# Nanobody substitutions against a RhuM family protein

The target is the virulence protein RhuM family protein from unclassified Butyrivibrio.

Target sequence: MGQLQDMGRQVIANNEKAADTIYQRKPGGPEMVAPVMKLLVTFTELLVQSGKADAEHMHQMQEWQTDFARLAEANQQGDYILVADILHHDLNREIEEWIKK

Starting nanobody, numbered sequentially along the chain: EVQLLESGGGEVQPGGSLRLSCAASGFTIDGTTLHWYRQAPGKQREWVSTILSSGLTLYAESVKGRFTISRDNAKNTLYLQMSSLRAEDTAVYYCARFPSDDDGQIVWGQGTLVTVKP

The predicted pose of the binder on its target:
Amino acid sequence: MGQLQDMGRQVIANNEKAADTIYQRKPGGPEMVAPVMKLLVTFTELLVQSGKADAEHMHQMQEWQTDFARLAEANQQGDYILVADILHHDLNREIEEWIKK
Amino acid sequence: EVQLLESGGGEVQPGGSLRLSCAASGFTIDGTTLHWYRQAPGKQREWVSTILSSGLTLYAESVKGRFTISRDNAKNTLYLQMSSLRAEDTAVYYCARFPSDDDGQIVWGQGTLVTVKP
């Protein structure tokens, strides 16, 4: 049980909440994206500090960083369905892979 | 306002070198995490390199050993030293600061074009 696993579960929960709010077209969905991105940045720092982002995992880091850029671009363009898709499908899967074991 | 401005792009022959600069204003780069991304025509923006708040560096496999990210805190400027350039390195290069505080916004530069001639 590491600090990384606890943070990862919190990020997943927040990603799901933002994505669900957007998919259901509830008020406040788009406004949840900025806090979620701050959590993603914090999680990235923790990946490196914990030693998970080592040479064997640079392909995962490349995927992670590319998908974060996709998220940021979608948010700037106001494409919130794409934002929700990236959070729910891409980033949550990647977080699960980072925190297993 | 927080801004990033890239410069140093240009045309270069294969095997050549270029140094890109990213001048930051509105915040101090010391102790921040900063990134380089690139976007080739018709492709998604892809990650190139990161310098962490700690000073540790990360590189995409496609550029490792050829590119070096660094910063000069006195000039408030991020750099990308590129060497052994290849045609596939042709792209618009962007520096980025990801959200770290309450602003909630990623900051992109406007980009600088690097063209590696065939």

All effects on binding are predicted from computed structures, and none has been measured in an experiment.

## Design 1

Problem: In the starting binder, Tyr59 grazes target Met58, Phe98 packs against target Val41 and Phe68, and the Asp101 backbone hydrogen-bonds to target Lys38. What do Y59N, F98Y and D101H do together?

Solution: Predicted affinity is higher, and this design becomes the parent sequence for further substitutions. Tyr98 keeps the old packing and adds packing and a hydrogen bond with target Gln65. His101 rests against Lys38, and Asn59 remains peripheral. Binder Trp47 takes over from Leu58 against target Met58, while the Ile106 backbone bonds to target Gln76. Tyrosine plausibly suits a hydrophobic patch with a polar edge, though its contribution is not isolated.

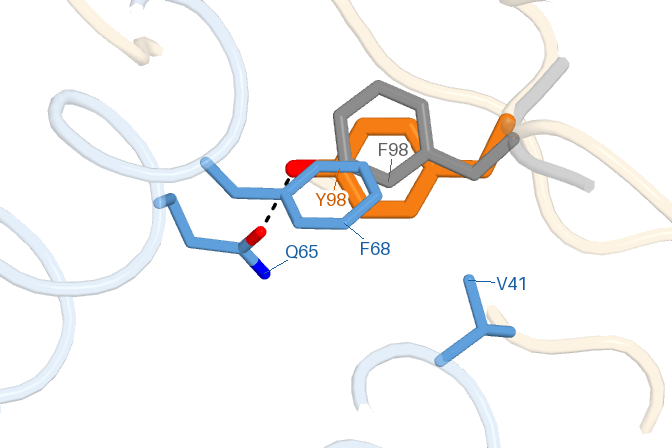
F98Y beside target Val41, Gln65 and Phe68, with the old side chain gray, the new one orange and target residues blue. The close-ups each come from a single predicted structure, whose polar contacts are dashed; the text follows the consensus of the predictions, so the two can differ.

## Design 2

Problem: Binder Tyr98 contacts target Val41, Gln65 and Phe68, whereas its CDR3 neighbor Ser100 has no consistent partner. How do Y98G and S100D affect binding?

Solution: They are predicted to impair binding, so the parent sequence stays. No reliable bound arrangement emerges. Glycine removes the aromatic ring and loosens the backbone, a likely cost, although Asp100 may also contribute.

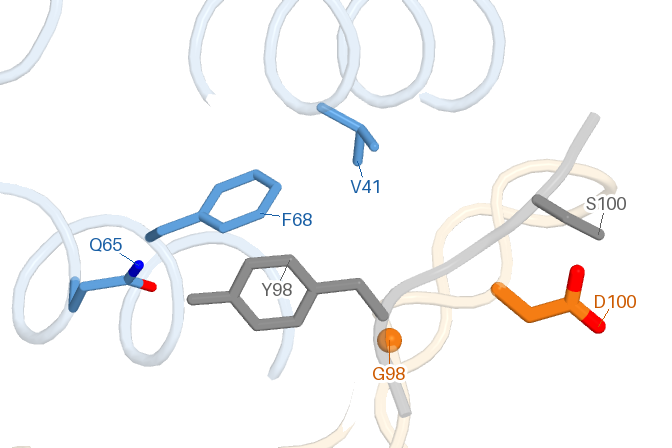
Y98G and S100D with target Val41, Gln65 and Phe68.

## Design 3

Problem: Binder Asn59 brushes target Met58, and Gln105 lies against target Gln76. Ile106 packs against target Ala72 and bonds to Gln76 through its backbone. What follows from N59Y, Q105E and I106T?

Solution: The predicted loss is large, and the substitutions are dropped. The binder's placement is uncertain. Threonine may cover Ala72 less well than the more hydrophobic isoleucine, and glutamate brings a charge to a formerly neutral contact.

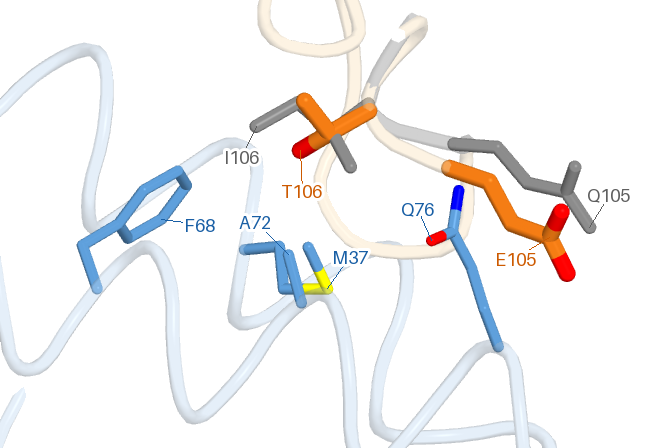
I106T and Q105E overlaid on the parent's pose, near target Met37, Phe68, Ala72 and Gln76.

## Design 4

Problem: T50F enlarges binder Thr50, which lightly touches target Gln65, and I106R replaces the isoleucine beside target Ala72 and Gln76. How does this pair compare with the parent sequence?

Solution: Predicted affinity is much lower, and neither substitution is kept. The model gives no dependable contacts. Arginine may be poorly accommodated against nonpolar Ala72, and a rigid ring at position 50 could crowd the interface.

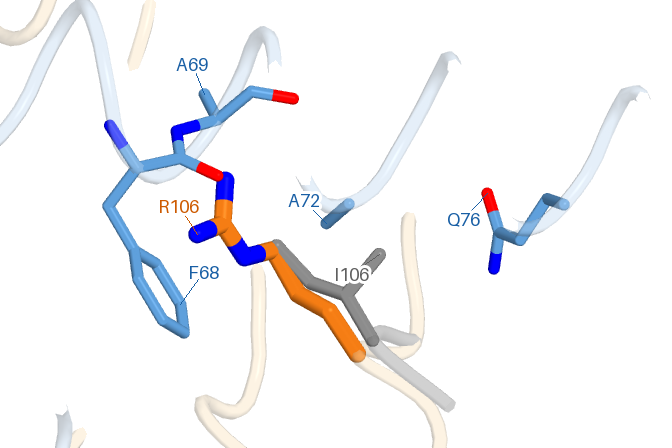
I106R overlaid on the parent's pose, with target Phe68, Ala69, Ala72 and Gln76.

## Design 5

Problem: Binder Thr33 in CDR1 hydrogen-bonds to target Glu45, while Thr50 in CDR2 just reaches target Gln65. What is the effect of T33R with T50Y?

Solution: A large predicted loss leaves the parent sequence in place. Arginine could in principle pair with Glu45, but no trustworthy complex supports this. Both new side chains are much bigger than threonine, so either may lack room.

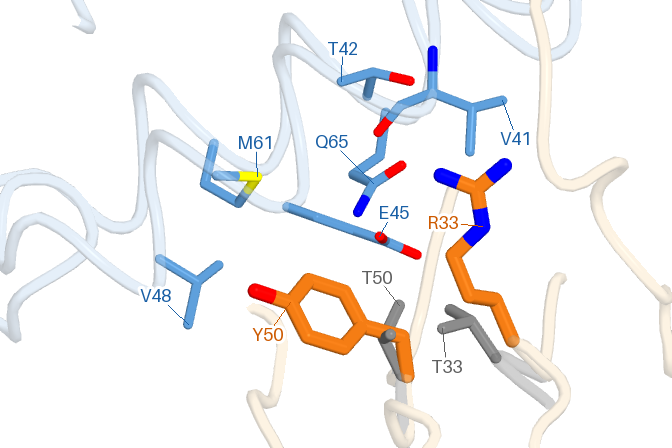
T33R and T50Y overlaid on the parent's pose, near target Val41, Glu45, Val48 and Gln65.

## Design 6

Problem: Binder Leu58 skims target Val48, Ala53, Met58 and Met61, and His101 leans on target Lys38. What happens with L58F and H101D?

Solution: The pair is predicted to impair binding severely and is discarded. The binding geometry is unresolved. Aspartate already occupies position 101 in the starting design, so suspicion leans toward Phe58, whose flat ring may fit this hydrophobic patch less well than leucine.

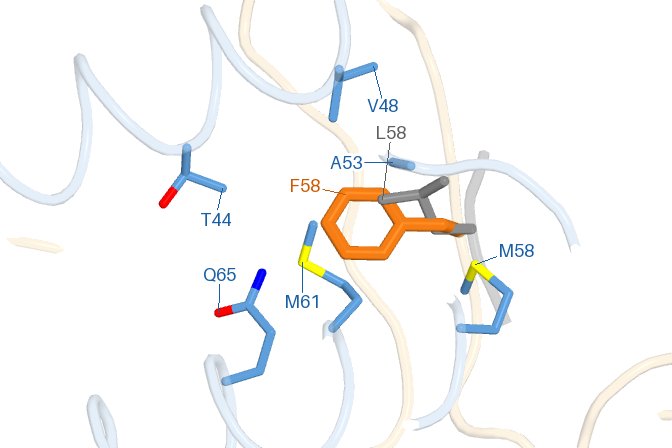
L58F among target Val48, Ala53, Met58 and Met61.

## Design 7

Problem: Binder Tyr98 packs against target Val41, Gln65 and Phe68 and hydrogen-bonds to Gln65, while His101 contacts target Lys38. How do Y98W and H101S fare?

Solution: They give a predicted gain and enter the parent sequence. Trp98 covers the same residues and also reaches target Thr44, while Ser101 only brushes Lys38. Binder Thr50 now hydrogen-bonds to Gln65, and Leu58 replaces Trp47 against target Met58. The broader indole ring probably fills the patch more completely, although serine may share the credit.

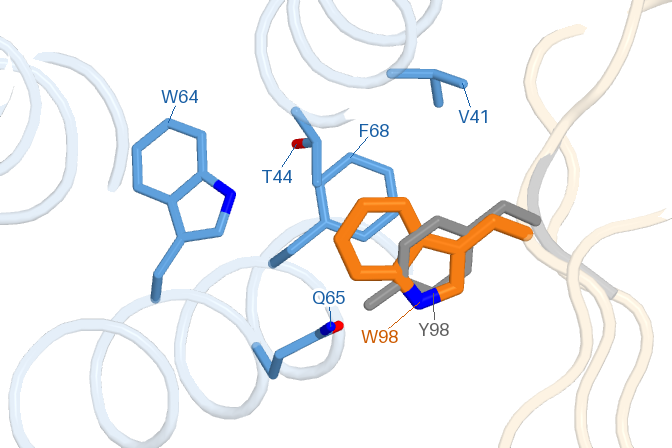
Y98W with target Val41, Thr44, Trp64, Gln65 and Phe68.

## Design 8

Problem: Binder Thr50 bonds to target Gln65, Gly104 lies at the edge of target Ala34, Met37 and Asn75, and Ile106 covers target Ala72. What do T50P, G104Y and I106F do?

Solution: Predicted affinity falls sharply, so the parent sequence is retained. With no credible pose, the cause is open. Proline removes the hydrogen-bonding hydroxyl and may distort its strand, while the added rings could overcrowd CDR3.

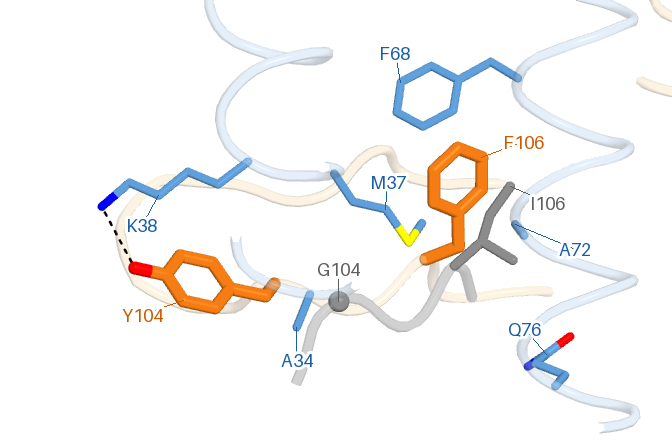
G104Y and I106F near target Ala34, Met37, Phe68 and Ala72.

## Design 9

Problem: Binder Trp98 spans target Val41, Thr44, Gln65 and Phe68. Ser101 grazes target Lys38, and Ile106 sits against target Ala72. What is expected of W98V, S101D and I106D?

Solution: This design shows a large predicted loss and is set aside. It cannot be placed reliably on the target. Valine is probably too small to replace the indole, and burying aspartate against Ala72 would cost favorable interactions with water.

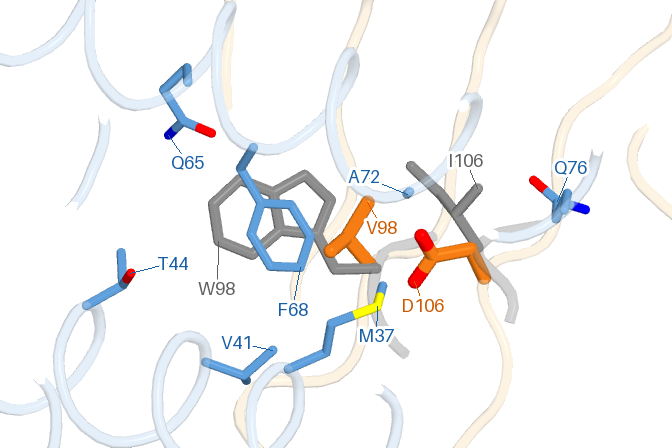
W98V and I106D overlaid on the parent's pose, with target Val41, Thr44, Gln65, Phe68 and Ala72.

## Design 10

Problem: Binder Leu58 contacts target Met58, Pro99 contacts target Phe68, and Gly104 lightly touches target Ala34, Met37 and Asn75. How do L58D, P99V and G104I change the prediction?

Solution: Predicted affinity is far lower, and none carries forward. The new contacts are uncertain. Possible costs include a charge against methionine, the loss of proline's restraint on the loop, and a branched side chain where glycine needs little space.

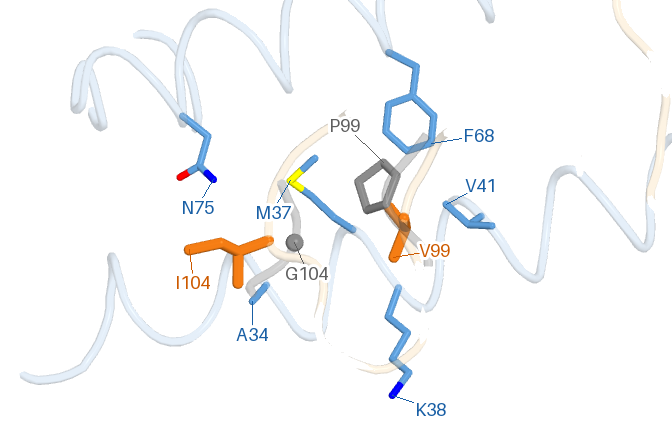
G104I and P99V beside target Ala34, Met37, Phe68 and Asn75.

## Design 11

Problem: Binder His35 makes glancing contact with target Gln65, and Gln105 packs against target Gln76. What results from H35M and Q105N?

Solution: The result is a large predicted loss, leaving the parent sequence unchanged. Met35 still only grazes Gln65, and Asn105 has no stable partner, perhaps because it is too short. Binder Trp47 and Thr50 lose their hydrogen bonds to target Thr66 and Gln65, respectively, and Leu58 loses its packing against target Met58. The disturbance thus appears to spread beyond the substituted sites.

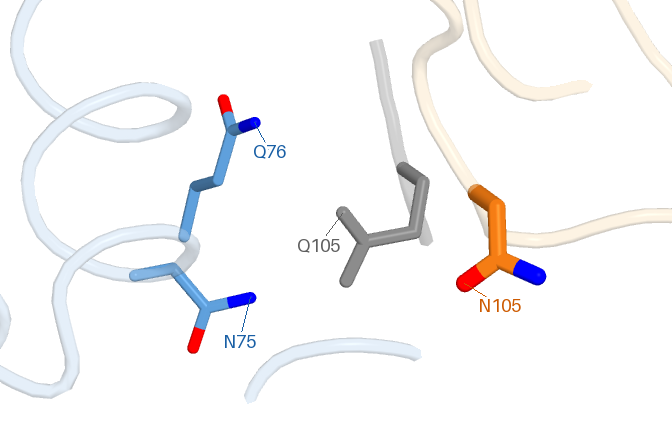
Q105N with target Asn75 and Gln76.

## Design 12

Problem: Binder Thr50 hydrogen-bonds to target Gln65. Ser101 brushes target Lys38, and Gly104 skims target Ala34, Met37 and Asn75. What do T50L, S101D and G104N produce?

Solution: Predicted affinity is much higher, and all three join the parent sequence. Leu50 packs against target Val48 and Asn104 against Ala34, while Asp101 only grazes Lys38. Binder His35 now bonds to Gln65, and Thr33 to target Glu45. Binder Trp47 regains target Met58 but loses its backbone bond to Thr66, and binder Gln44 leaves target Arg70. Leucine plausibly adds hydrophobic contact while histidine takes over the polar role, but no substitution is tested alone.

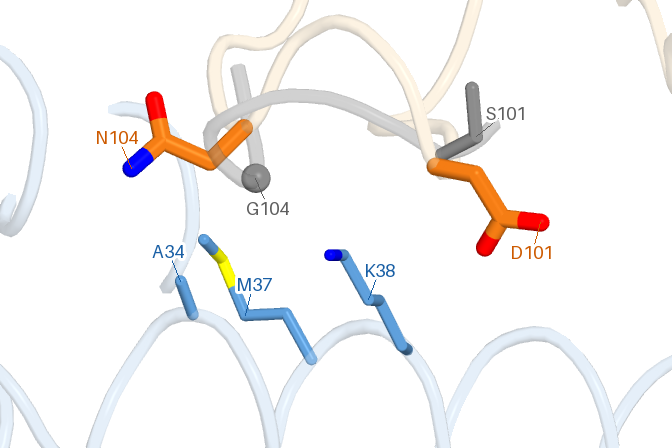
G104N and S101D near target Ala34, Met37 and Lys38.

## Design 13

Problem: Binder Leu58 rests on target Met58 and Met61, Pro99 rests on target Met37 and Phe68, and Asp101 just reaches target Lys38. How do L58V, P99S and D101F compare?

Solution: They are predicted to impair binding greatly and are not adopted. No convincing complex is obtained. Valine may fall short of the methionines, serine may relax the loop, and phenylalanine removes a negative charge near lysine.

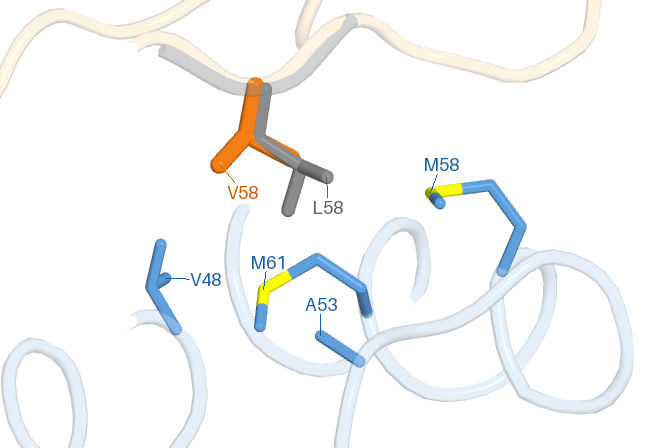
L58V overlaid on the parent's pose, among target Val48, Ala53, Met58 and Met61.

## Design 14

Problem: Binder Leu50 meets target Val48, Pro99 meets target Met37 and Phe68, and Asp101 lightly contacts target Lys38. What is the effect of L50S, P99F and D101W?

Solution: Predicted affinity drops steeply, and the parent sequence stands. Phe99 keeps proline's partners, and Trp101 gains packing and a backbone hydrogen bond with Lys38. However, Ser50 leaves Val48 and merely brushes target Gln65. Binder His35 loses its bond to Gln65, and Trp47 and Leu58 stop packing against target Met58. Added contact at Lys38 apparently cannot offset these losses.

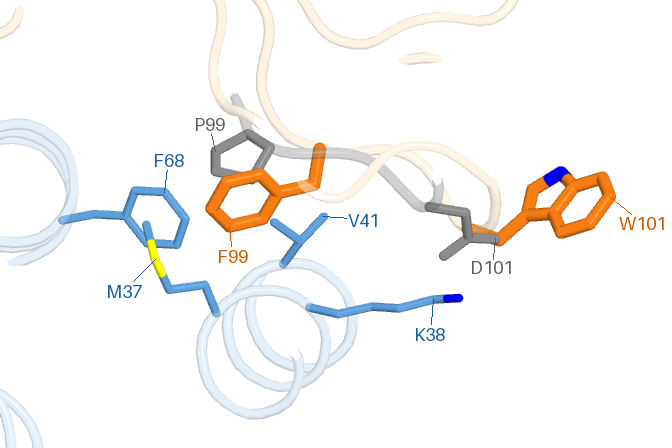
P99F and D101W with target Met37, Lys38, Val41 and Phe68.

## Design 15

Problem: Binder His35 bonds to target Gln65, Leu50 contacts target Val48, and Trp98 covers target Thr44, Gln65 and Phe68. What follows from H35E, L50T and W98S?

Solution: A large predicted loss follows, and the design is dropped. Its orientation on the target is unclear. Small polar residues at 50 and 98 probably sacrifice hydrophobic packing, and Glu35 may bury an unpaired charge.

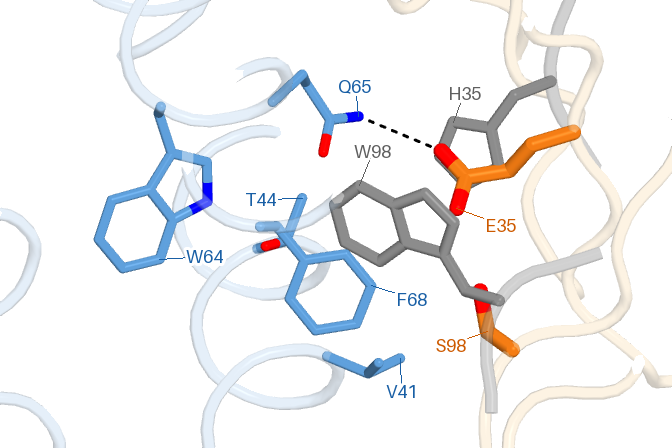
W98S and H35E beside target Val41, Thr44, Gln65 and Phe68.

## Design 16

Problem: Binder His35 bonds to target Gln65, Leu58 lies on target Met58 and Met61, and Trp98 lies on target Thr44, Gln65 and Phe68. How do H35N, L58W and W98N fare?

Solution: Predicted affinity is far below that of the parent sequence, which stays. Asn35 preserves the hydrogen bond, Trp58 additionally reaches target Ala53 and Asp54, and binder Lys64 meets target Met58. Asn98, however, packs only against target Val41. Binder Tyr37 loses a bond to Gln65, while Trp47 and Leu50 lose target Met58 and Val48, respectively. Extra bulk at 58 seemingly cannot replace the ring at 98, and may itself displace neighbors.

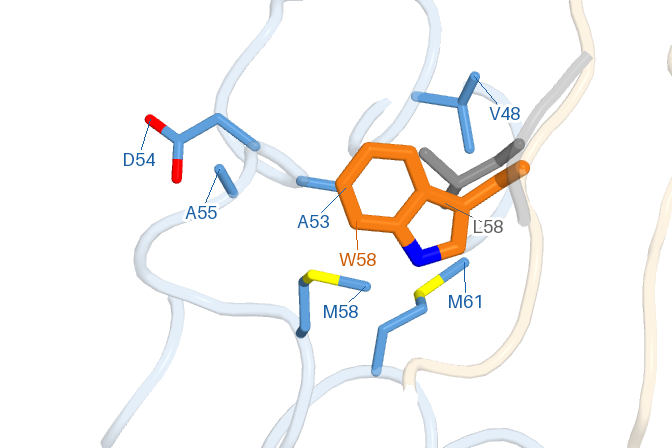
L58W among target Val48, Ala53, Asp54, Met58 and Met61.

## Design 17

Problem: In the binder's CDR2, Leu56 packs against target Val48 and Gln49, Leu58 contacts target Met58 and Met61, and Asn59 grazes Met58. What do L56Y, L58T and N59I do?

Solution: Together they are predicted to impair binding strongly, so none is kept. Tyr56 retains only Val48, Thr58 makes only faint contacts, and Ile59 stays marginal. Binder Leu50 loses Val48, and hydrogen bonds from His35 to target Gln65 and from the Trp47 backbone to target Gln62 disappear. The leucines may work as a cluster that positions neighboring residues.

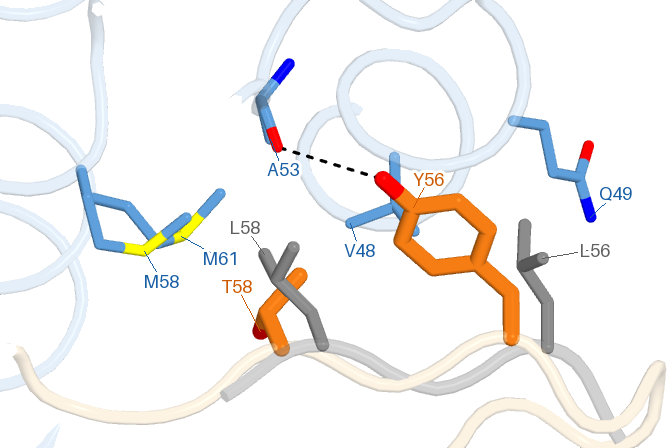
L58T and L56Y with target Val48, Gln49, Ala53, Met58 and Met61.

## Design 18

Problem: Binder Leu50 touches target Val48, Asp101 brushes target Lys38, and Ile106 covers target Ala69 and Ala72. What happens with L50I, D101I and I106R?

Solution: The predicted loss is large, and the parent sequence is kept. Contacts cannot be assigned with confidence. As in design 4, arginine may be a poor match for the alanine surface, though isoleucine's different branching at 50 or the lost charge at 101 could also matter.

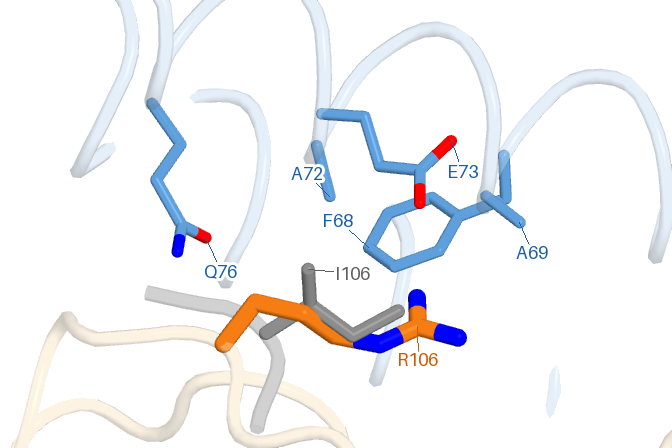
I106R overlaid on the parent's pose, near target Phe68, Ala69, Ala72, Glu73 and Gln76.

## What the target wants from a binder

Design 12 is the best overall, with a confidently modeled interface and much higher predicted affinity than the start. Its net substitutions are T50L, Y59N, F98W and G104N, with position 101 back at aspartate.

Final sequence: EVQLLESGGGEVQPGGSLRLSCAASGFTIDGTTLHWYRQAPGKQREWVSLILSSGLTLNAESVKGRFTISRDNAKNTLYLQMSSLRAEDTAVYYCARWPSDDDNQIVWGQGTLVTVKP

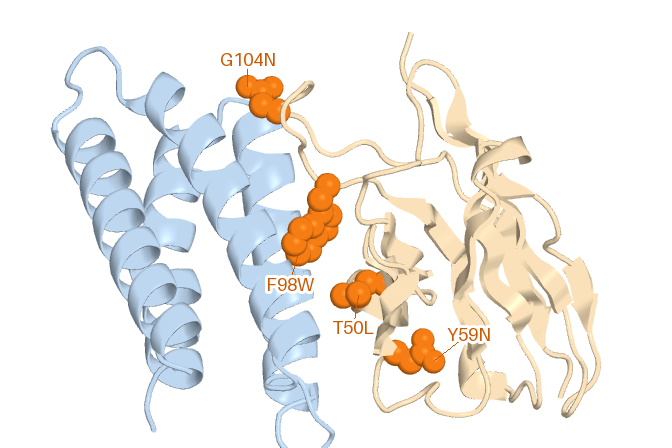
The final complex, with the target pale blue, the binder pale orange and side chains that differ from the start as orange spheres.

The predictions favor well-fitted hydrophobic cover for this mostly helical site. In CDR3, that means a large aromatic at 98 against target Thr44, Gln65 and Phe68, proline at 99 against Met37 and Phe68, and isoleucine at 106 over Ala69 and Ala72. In CDR2, leucines at 50, 52 and 56 surround target Val48, and Leu58 joins framework Trp47 against target Met58 and Met61.

Polar partners complete the modeled interface. Binder His35 and Tyr37 hydrogen-bond to target Gln65, and Thr33 to target Glu45. Target Glu73 forms a salt bridge with binder Arg45 and a hydrogen bond with Trp108. Binder Asn104 and Gln105 rest against target Ala34 and Gln76, respectively. Position 101 looks more permissive, since histidine, serine and aspartate each appear in a predicted gain.

The predictions disfavor small residues at 98, aromatics or proline at 50, and every tested replacement of Leu58, Pro99 or Ile106. Because substitutions always come in combination, these preferences are inferences. Overall, the models favor added contact that preserves the packing around target Val48, Met58 and Phe68 and keeps Gln65 hydrogen-bonded.